# Designing a nanobody against an archaeal zinc ribbon protein

A tyrosine, with its broad ring and polar tip, sits just beyond the last cysteine of a zinc ribbon, among strands and loops that lead on to a helix. This is the binding site on our target, a TFIIB-type zinc ribbon-containing protein from a Methanosarcinales archaeon.

The target sequence is: MSDKYDDGYIKVCPICGRSNLFYEMGAYIGMIYHCKNCNYIGPLIVEANKEMIKELKKQYDESIELQESIESETA

The starting nanobody is: QVQLQESGGGLVQAGGSLRLSCAVSGSVVRINEMGWYRQAPGKQREFVASIFSYGLIGYRDSVKGRFTISRDNAKNTVYLQMNSLKPEDTAVYYCNAQPLLRGSGGKADNYWGQGTQVTVSS

Predicted starting complex, target first:
């Protein structure tokens, strides 16, 4: 069994896959992660390689497109 | 306007079980993460468990193996099965939902329920 190498895991936002994470004091929960890209605020992050990041970004983009479609139909 | 409606709290003996539910309602909001937090009198609100729409789950260490979070995406409902309850689990349990967050120019807040009391007697 052989693998491609999978080094290069980094900490990313579990919602949008971006690494713009800020570890800060929350108003009521103590230390918590804040994603500067999508404004996720929460205690969890994902350690992700390139492929996982791509999938998170794709999932986020699809969710945004779906939400915008719903909003335009209800306008 | 997203609304969270919690249920399932109550009084239970140590070693017992409870199942909390939180139903989310709202006309156009997609929810990417749902979770449970708890707060005992005089303490900070603390993370218990959360689940992401794509299936990632996280737990506070002190509840791993005793609590199980799950969700029903069709009903926008999250559940917390709490087994082997201990007096230190006594707290108000809050449901939390994080909606789809729009990137540019948008700002979104997490939604919180009003809380449901869980009391575990020894």
């Amino acid at each position: 069994m052989s693998d491609k190498y999978d080094d290069g895991y980094i900490k990313v936002c579990p919602i949008c896959g971006r690494s713009n994470l800020f570890y800060e004091m929350g108003a009521y929960i103590g230390m918590i992660y804040h994603c500067k890209n999508c404004n996720y605020i929460g205690p969890l992050i994902v350690e992700a390689n390139k492929e996982m990041i791509k999938e998170l970004k794709k999932q986020y983009d699809e969710s945004i497109e779906l939400q915008e479609s719903i909003e335009s139909e209800t306008a | 306007q997203v609304q969270l409606q919690e249920s399932g709290g109550g009084l239970v003996q140590a070693g017992g079980s409870l199942r909390l539910s939180c139903a989310v309602s709202g006309s156009v909001v997609r929810i990417n993460e749902m979770g449970w937090y708890r707060q005992a009198p005089g303490k900070q609100r603390e993370f218990v468990a959360s689940i992401f729409s794509y299936g990632l789950i996280g737990y506070r260490d002190s509840v791993k193996g005793r609590f199980t979070i799950s969700r029903d995406n069709a009903k926008n409902t999250v559940y917390l099965q709490m087994n082997s309850l201990k007096p230190e689990d006594t707290a108000v349990y809050y449901c939390n939902a994080q909606p789809l967050l729009r990137g540019s120019g948008g700002k979104a807040d997490n939604y919180w329920g009003q809380g449901t009391q869980v009391t575990v007697s020894s």

Every structure and binding verdict here comes from computation, with no experimental measurement behind it. Numbering runs sequentially along each chain, without an antibody scheme. Each candidate makes one replacement in the nanobody and is compared with the template, the best design so far.

## F to Y at position 52

In the binder's CDR2, F52 rests against target residues P14, I15, Y40 and L44. Is tyrosine predicted to sacrifice binding strength?

Yes, predicted strength falls, and the candidate has no reliable placement on the target. The added hydroxyl probably suits this largely nonpolar patch poorly, in both size and polarity.

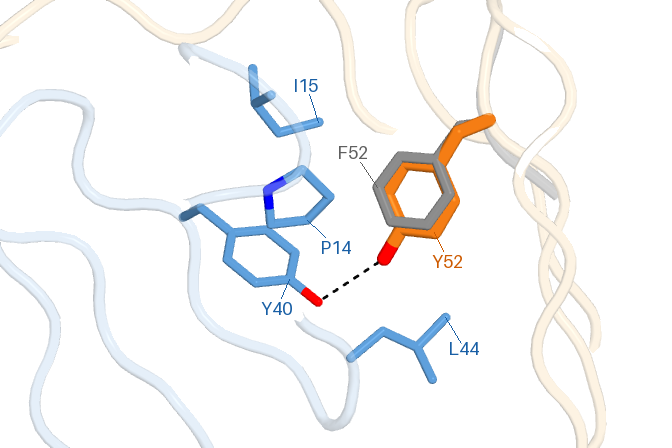
F to Y at position 52 beside target P14, I15, Y40 and L44, with the old side chain gray, the new one orange and target residues blue. Throughout, dashed lines are the polar contacts of just the one model drawn; the text goes by what most predictions agree on, which may be fewer bonds.

## F to I at position 52

The template still has F52 against target P14, I15, Y40 and L44. How is isoleucine expected to compare?

Binding is likely improved, and this candidate becomes the template. I52 keeps P14, I15 and L44 but releases Y40. Binder E33, S50 and Q98 now lean on target Y40, L44 and I41, respectively, although binder R30 loses its hydrogen bond to S63 and Y54 leaves Q59. A smaller hydrophobic side chain may let its neighbors settle closer.

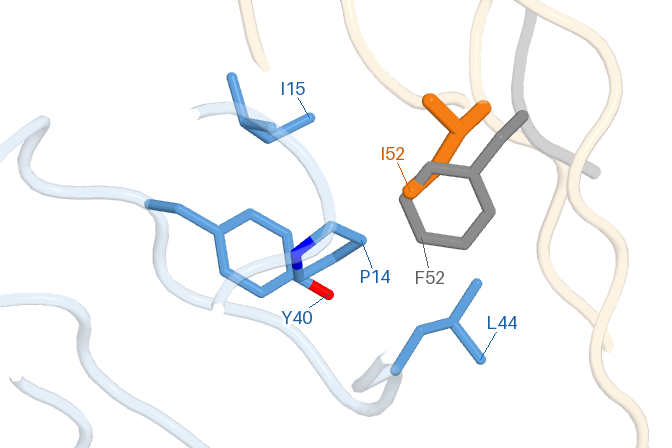
F to I at position 52, with target P14, I15, Y40 and L44.

## A to L at position 108

A108, in the binder's CDR3, only grazes target N39 and I41. Is leucine a predicted improvement?

No, it is about on par, and the template stays. L108 skims the same residues, so its extra hydrophobic surface apparently finds little to cover.

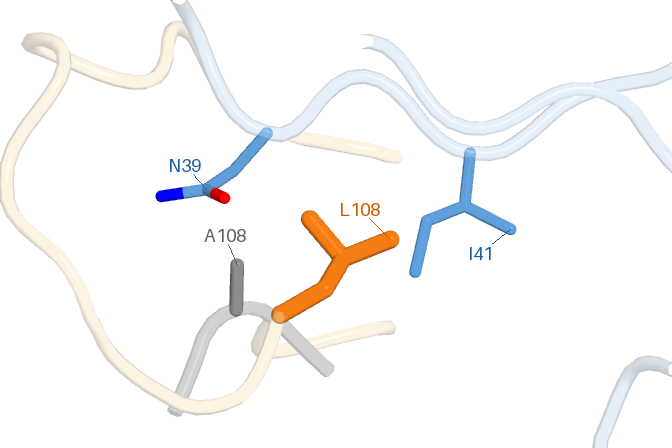
A to L at position 108, near target N39 and I41.

## Q to G at position 98

Binder Q98, in CDR3, lies against target Y40 and I41 and hydrogen bonds to the I41 backbone. With glycine, is the nanobody expected to hold on as well?

No, it is predicted to hold on far less well, and no convincing arrangement emerges. Removing the side chain probably costs both the packing and a polar anchor on the target's strand.

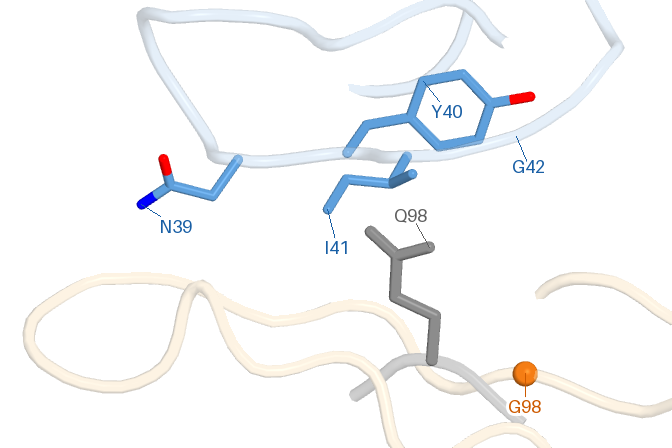
Q to G at position 98, with target N39, Y40, I41 and G42.

## S to D at position 50

S50, in the binder's CDR2, touches target L44. Does aspartate send predicted binding up, down or leave it flat?

Down, sharply, and the binder's position becomes uncertain. Pressing a charged group against leucine would strip away its water without supplying a partner, which may explain the loss.

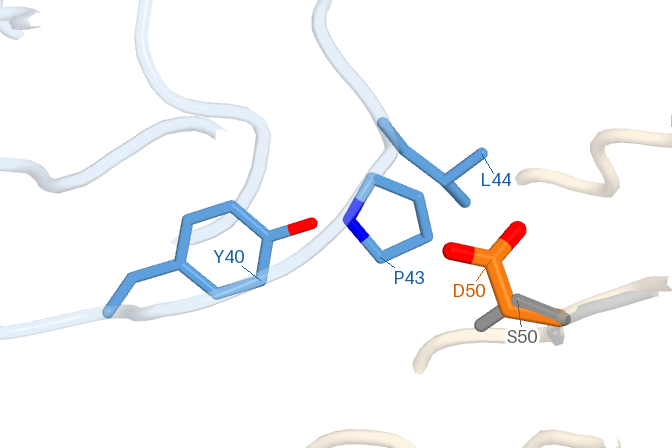
S to D at position 50, laid onto the earlier design's pose, with target Y40, P43 and L44.

## E to M at position 33

Binder E33, in CDR1, rests on target Y40. Would you expect methionine to make a better or a worse binder?

Neither; predicted binding stays comparable, so the template is retained. M33 keeps Y40 and reaches G42, while binder Q98 loses its packing against I41. The negative charge seems dispensable when an uncharged chain of similar length takes its place.

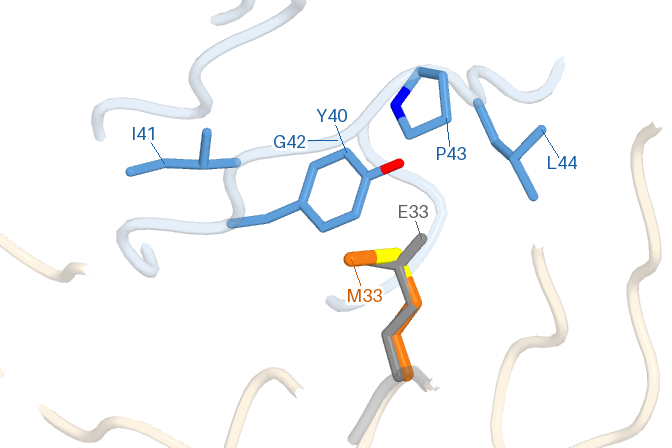
E to M at position 33, alongside target Y40, I41, G42, P43 and L44.

## L to Y at position 100

L100, in the binder's CDR3, meets the target helix at Y60, S63, I64 and Q67. Does tyrosine sacrifice modelled binding strength?

No, modelled strength improves, and this becomes the template. Y100 itself keeps only I64 and Q67. Binder R30 now meets target S63, framework Y37 reaches I32, and the L101 backbone hydrogen bonds to Q67, though L101 leaves N39. A ring with a polar tip plausibly suits this partly polar helix face, and the benefit may come through a better overall fit.

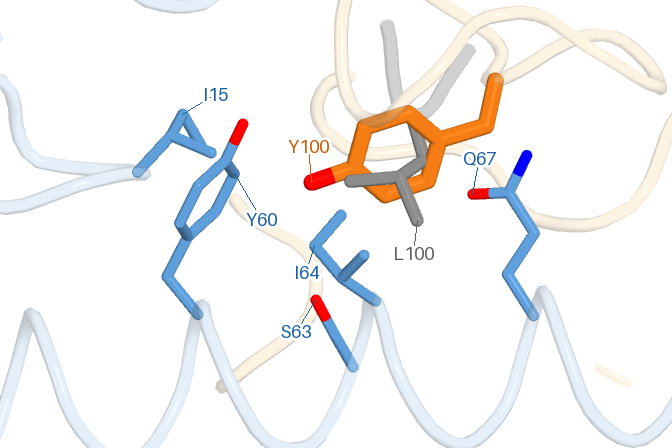
L to Y at position 100, with target I15, Y60, S63, I64 and Q67.

## G to L at position 103

The backbone of binder G103, in CDR3, hydrogen bonds to target E71. What is the expected outcome with leucine?

Binding is likely much impaired, and the complex cannot be modelled with confidence. Glycine permits backbone bends that other residues resist, and the loop may need one here.

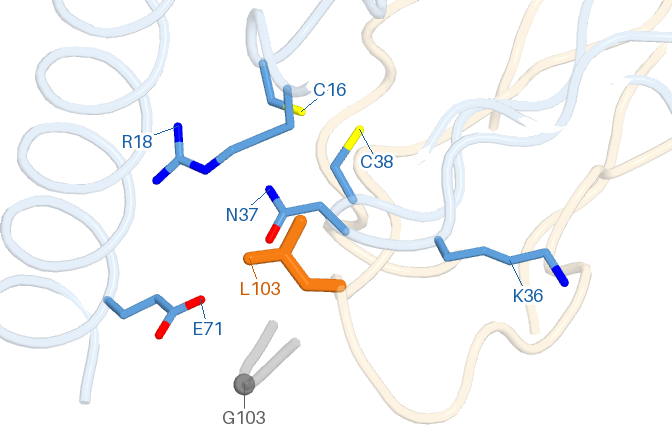
G to L at position 103, laid onto the earlier design's pose, with target C16, R18, K36, N37, C38 and E71.

## R to S at position 30

R30, in the binder's CDR1, lies against target S63. Does serine improve on the template in the prediction?

No, it is a predicted step backward. S30 merely brushes L66 and Q67. Binder Y100 trades Q67 for S63, L101 loses its bond to Q67, and Y37 leaves I32. Arginine's reach probably helps seat the binder against the helix.

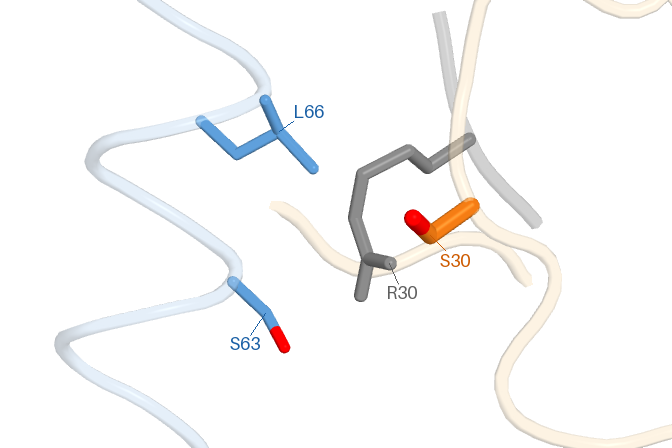
R to S at position 30, near target S63 and L66.

## Q to I at position 98

Binder Q98 now leans on target I41 and hydrogen bonds to its backbone. Should the isoleucine candidate hold on as well?

No, its predicted grip is weaker. I98 meets Y40 instead and the binder shifts. Binder E33 gains a hydrogen bond to Y40, but I52 leaves target I15 and R45 leaves Y28. Like glycine, isoleucine lacks a side chain able to bond to the strand, suggesting that glutamine's amide matters.

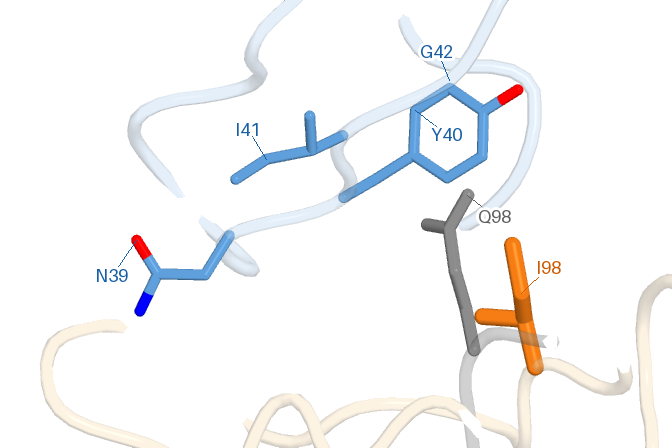
Q to I at position 98, with target N39, Y40, I41 and G42.

## E to R at position 33

Binder E33 still sits against target Y40. With arginine, is predicted binding up, down or flat?

Far down, with no dependable docking. Since methionine is tolerated, losing the acid is an unlikely cause; arginine's greater length or positive charge is more plausible.

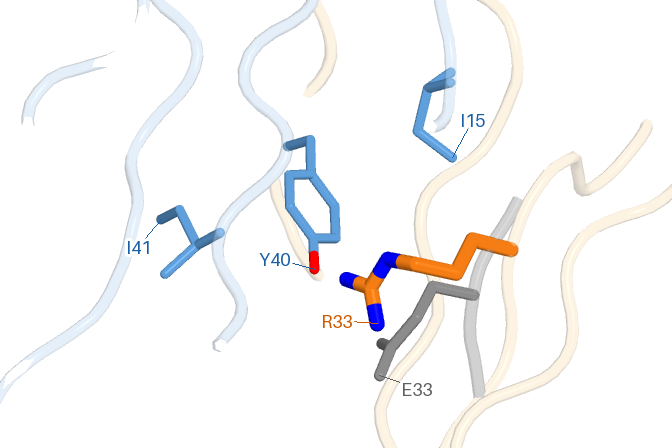
E to R at position 33, beside target I15, Y40 and I41.

## L to I at position 56

The binder's L56, in CDR2, rests against target L44. Do you expect isoleucine to give a better or a worse binder?

A worse one, by prediction. I56 makes only glancing contact with P14, L44 and V46, and hydrogen bonds from binder R102 to target E71 and from A108 to C38 disappear. Both side chains are hydrophobic, so shape is the likely issue: isoleucine branches closer to the backbone.

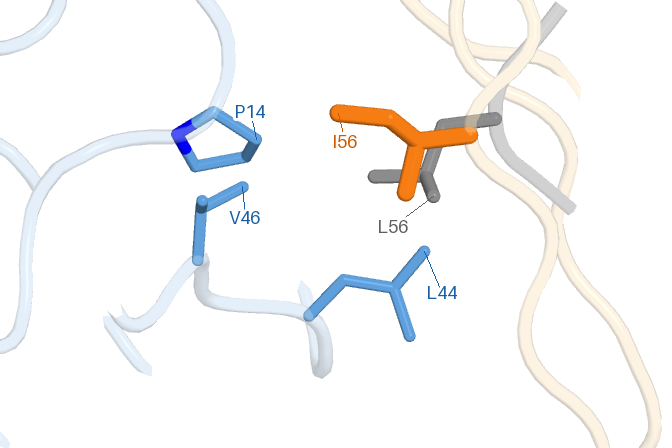
L to I at position 56, with target P14, L44 and V46.

## G to N at position 103

Binder G103 offers its backbone to target E71 for a hydrogen bond. Is asparagine expected to cost binding strength?

Yes, expected strength drops. N103 scarcely reaches E71, and neighboring binder residues R102 and L101 lose hydrogen bonds to E71 and Q67. A polar side chain also seems to disturb the loop's path along the helix.

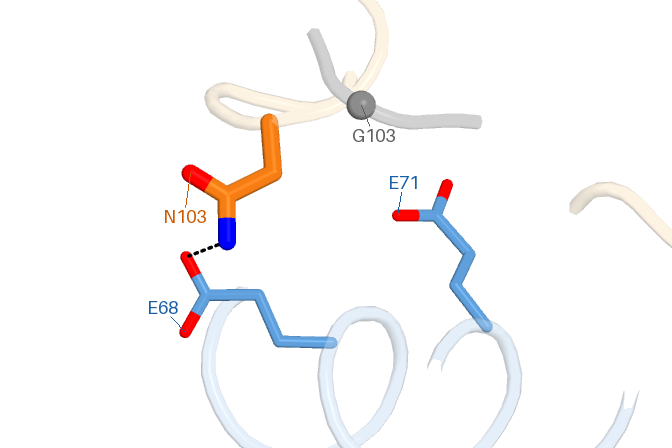
G to N at position 103, near target E68 and E71.

## G to E at position 58

G58, in the binder's CDR2, lies at the edge of contact with target L44. How should glutamate compare with the template?

Binding is likely severely impaired, and no trustworthy placement is found. There may be too little room for a side chain, and a charge would be poorly matched to leucine.

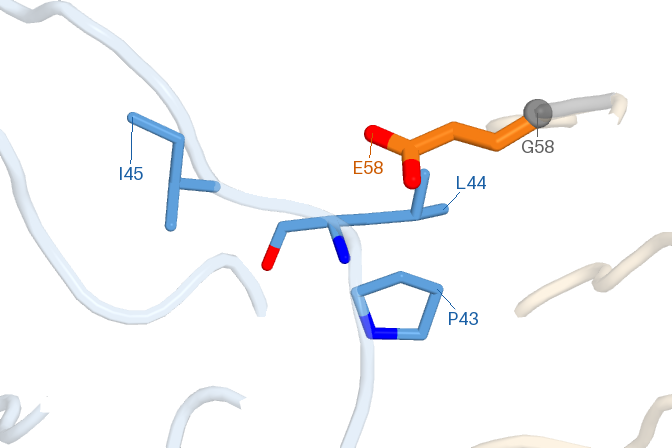
G to E at position 58, laid onto the earlier design's pose, with target P43, L44 and I45.

## G to A at position 103

Binder G103 retains its backbone bond to target E71. Is alanine a predicted improvement?

No, the prediction is a step backward. A103 has no consistent target contact, and the binder moves, parting Y100 from target I64, Y37 from I32 and R45 from Y28. That even a methyl group hurts supports the idea that this loop needs glycine's flexibility.

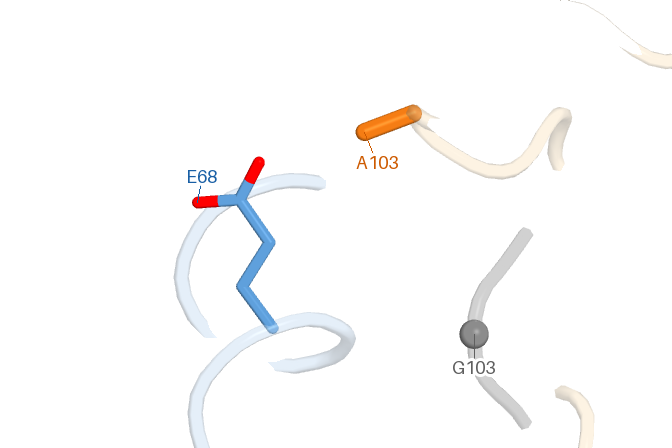
G to A at position 103, with the old binder laid onto the new pose and target E68 shown.

## A to L at position 108

In the present template, binder A108 forms a backbone-to-backbone hydrogen bond with target C38. Is the leucine candidate expected to hold on as well?

Yes, and far better in the prediction, making it the new template. L108 keeps that bond and nestles against I15 and Y40. Binder Y100 gains a hydrogen bond to target S63 and R45 gains a backbone bond to Y28, while L101 loses its bond to Q67.

The same replacement made little difference earlier, and the two templates differ only at position 100. Y100 apparently positions CDR3 so that leucine can reach a hydrophobic patch. A neutral replacement can be worth revisiting once its surroundings change.

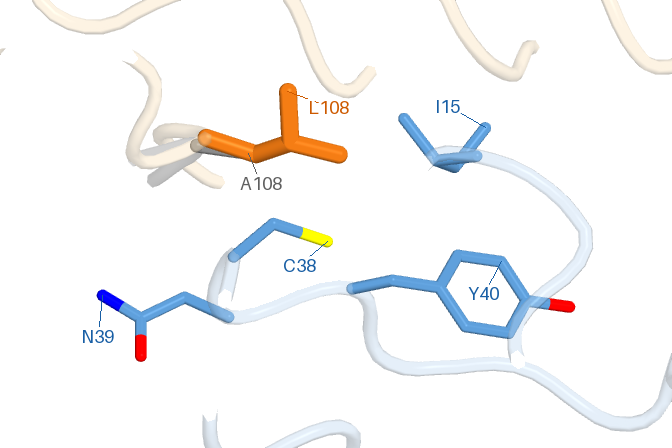
A to L at position 108, with target I15, C38, N39 and Y40.

## K to Y at position 107

Binder K107, in CDR3, lies along target C38 and hydrogen bonds to the N37 backbone. Does tyrosine move predicted binding up, down or not at all?

Down, by a wide margin. Y107 meets I41 instead, the binder shifts, and binder Q98 loses its packing against I41. A rigid ring probably cannot reproduce the way slender lysine follows this target loop.

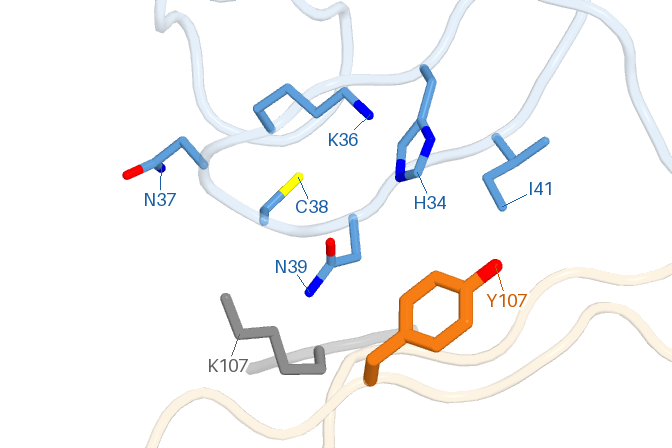
K to Y at position 107, among target H34, K36, N37, C38, N39 and I41.

## I to F at position 52

Binder I52 contacts target P14, I15 and L44. Would you expect restoring phenylalanine to make a better or a worse binder?

A much worse one, as modelled. F52 keeps those partners and adds Y40, but the binder is displaced: framework Y37 leaves target I32, and R45 loses Y28 altogether. The larger ring seems to gain local contact at the expense of the wider fit.

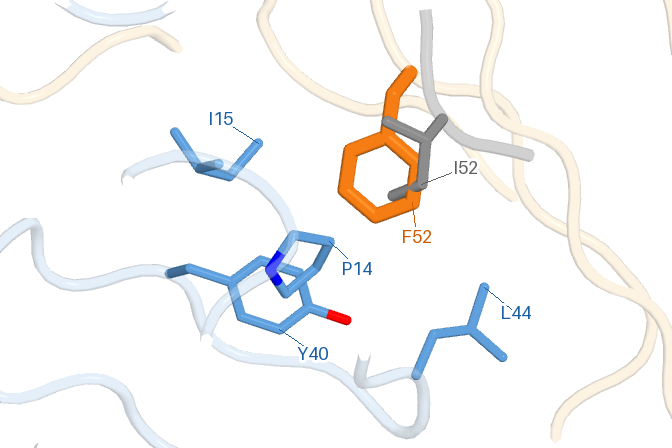
I to F at position 52, with target P14, I15, Y40 and L44.

## G to V at position 58

Binder G58 only just reaches target L44. Is valine predicted to sacrifice binding strength?

Yes, the predicted loss is large, and the binder finds no well-defined position. Hydrophobic valine fails as charged glutamate does, which points to limited space or a backbone that requires glycine.

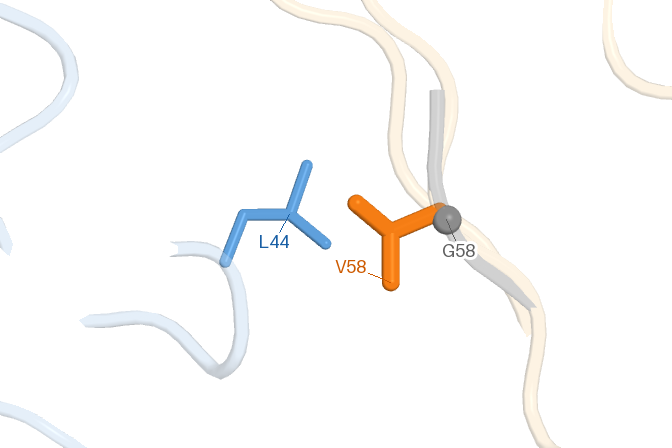
G to V at position 58, laid onto the earlier design's pose, beside target L44.

## The resulting design

The best design carries F to I at position 52, L to Y at position 100 and A to L at position 108. It is predicted to bind far better than the starting nanobody, with moderate confidence in the modelled interface.

Its sequence is: QVQLQESGGGLVQAGGSLRLSCAVSGSVVRINEMGWYRQAPGKQREFVASIISYGLIGYRDSVKGRFTISRDNAKNTVYLQMNSLKPEDTAVYYCNAQPYLRGSGGKLDNYWGQGTQVTVSS

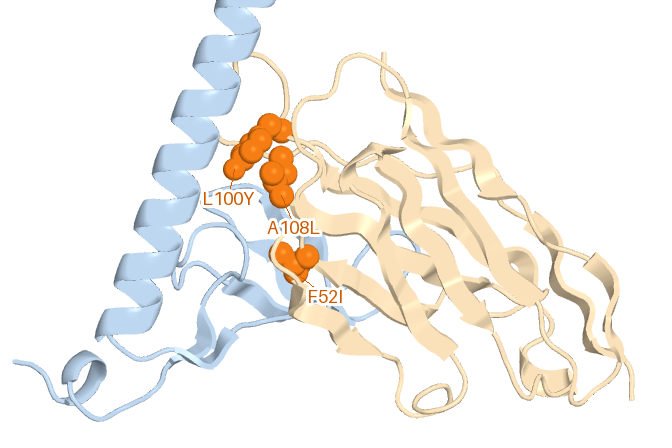
The whole final complex, with the target pale blue, the binder pale orange and the side chains that differ from the start as orange spheres.

## What this target wants from a binder

The predictions favor moderately sized aliphatic side chains on the target's nonpolar patch around P14, I15, Y40 and L44: isoleucine at binder position 52 and leucine at 56 and 108. Position 50 does well with small, uncharged serine, and 33 accepts glutamate or methionine against target Y40.

Along the target helix, they favor tyrosine at binder position 100, which also seems to let L108 contribute, and the long arginine at 30. Hydrogen bonds to the target backbone call for glutamine at 98, paired with I41, and lysine at 107, paired with N37. Binder framework residues Y37, R45, F47 and W112 extend the interface over target Y28, I29, I32 and P43, though their replacement is untested.

The predictions argue for keeping glycine at binder positions 58 and 103, and for avoiding aromatic rings at 52 and 107, aspartate at 50, arginine at 33 and isoleucine at 56 or 98.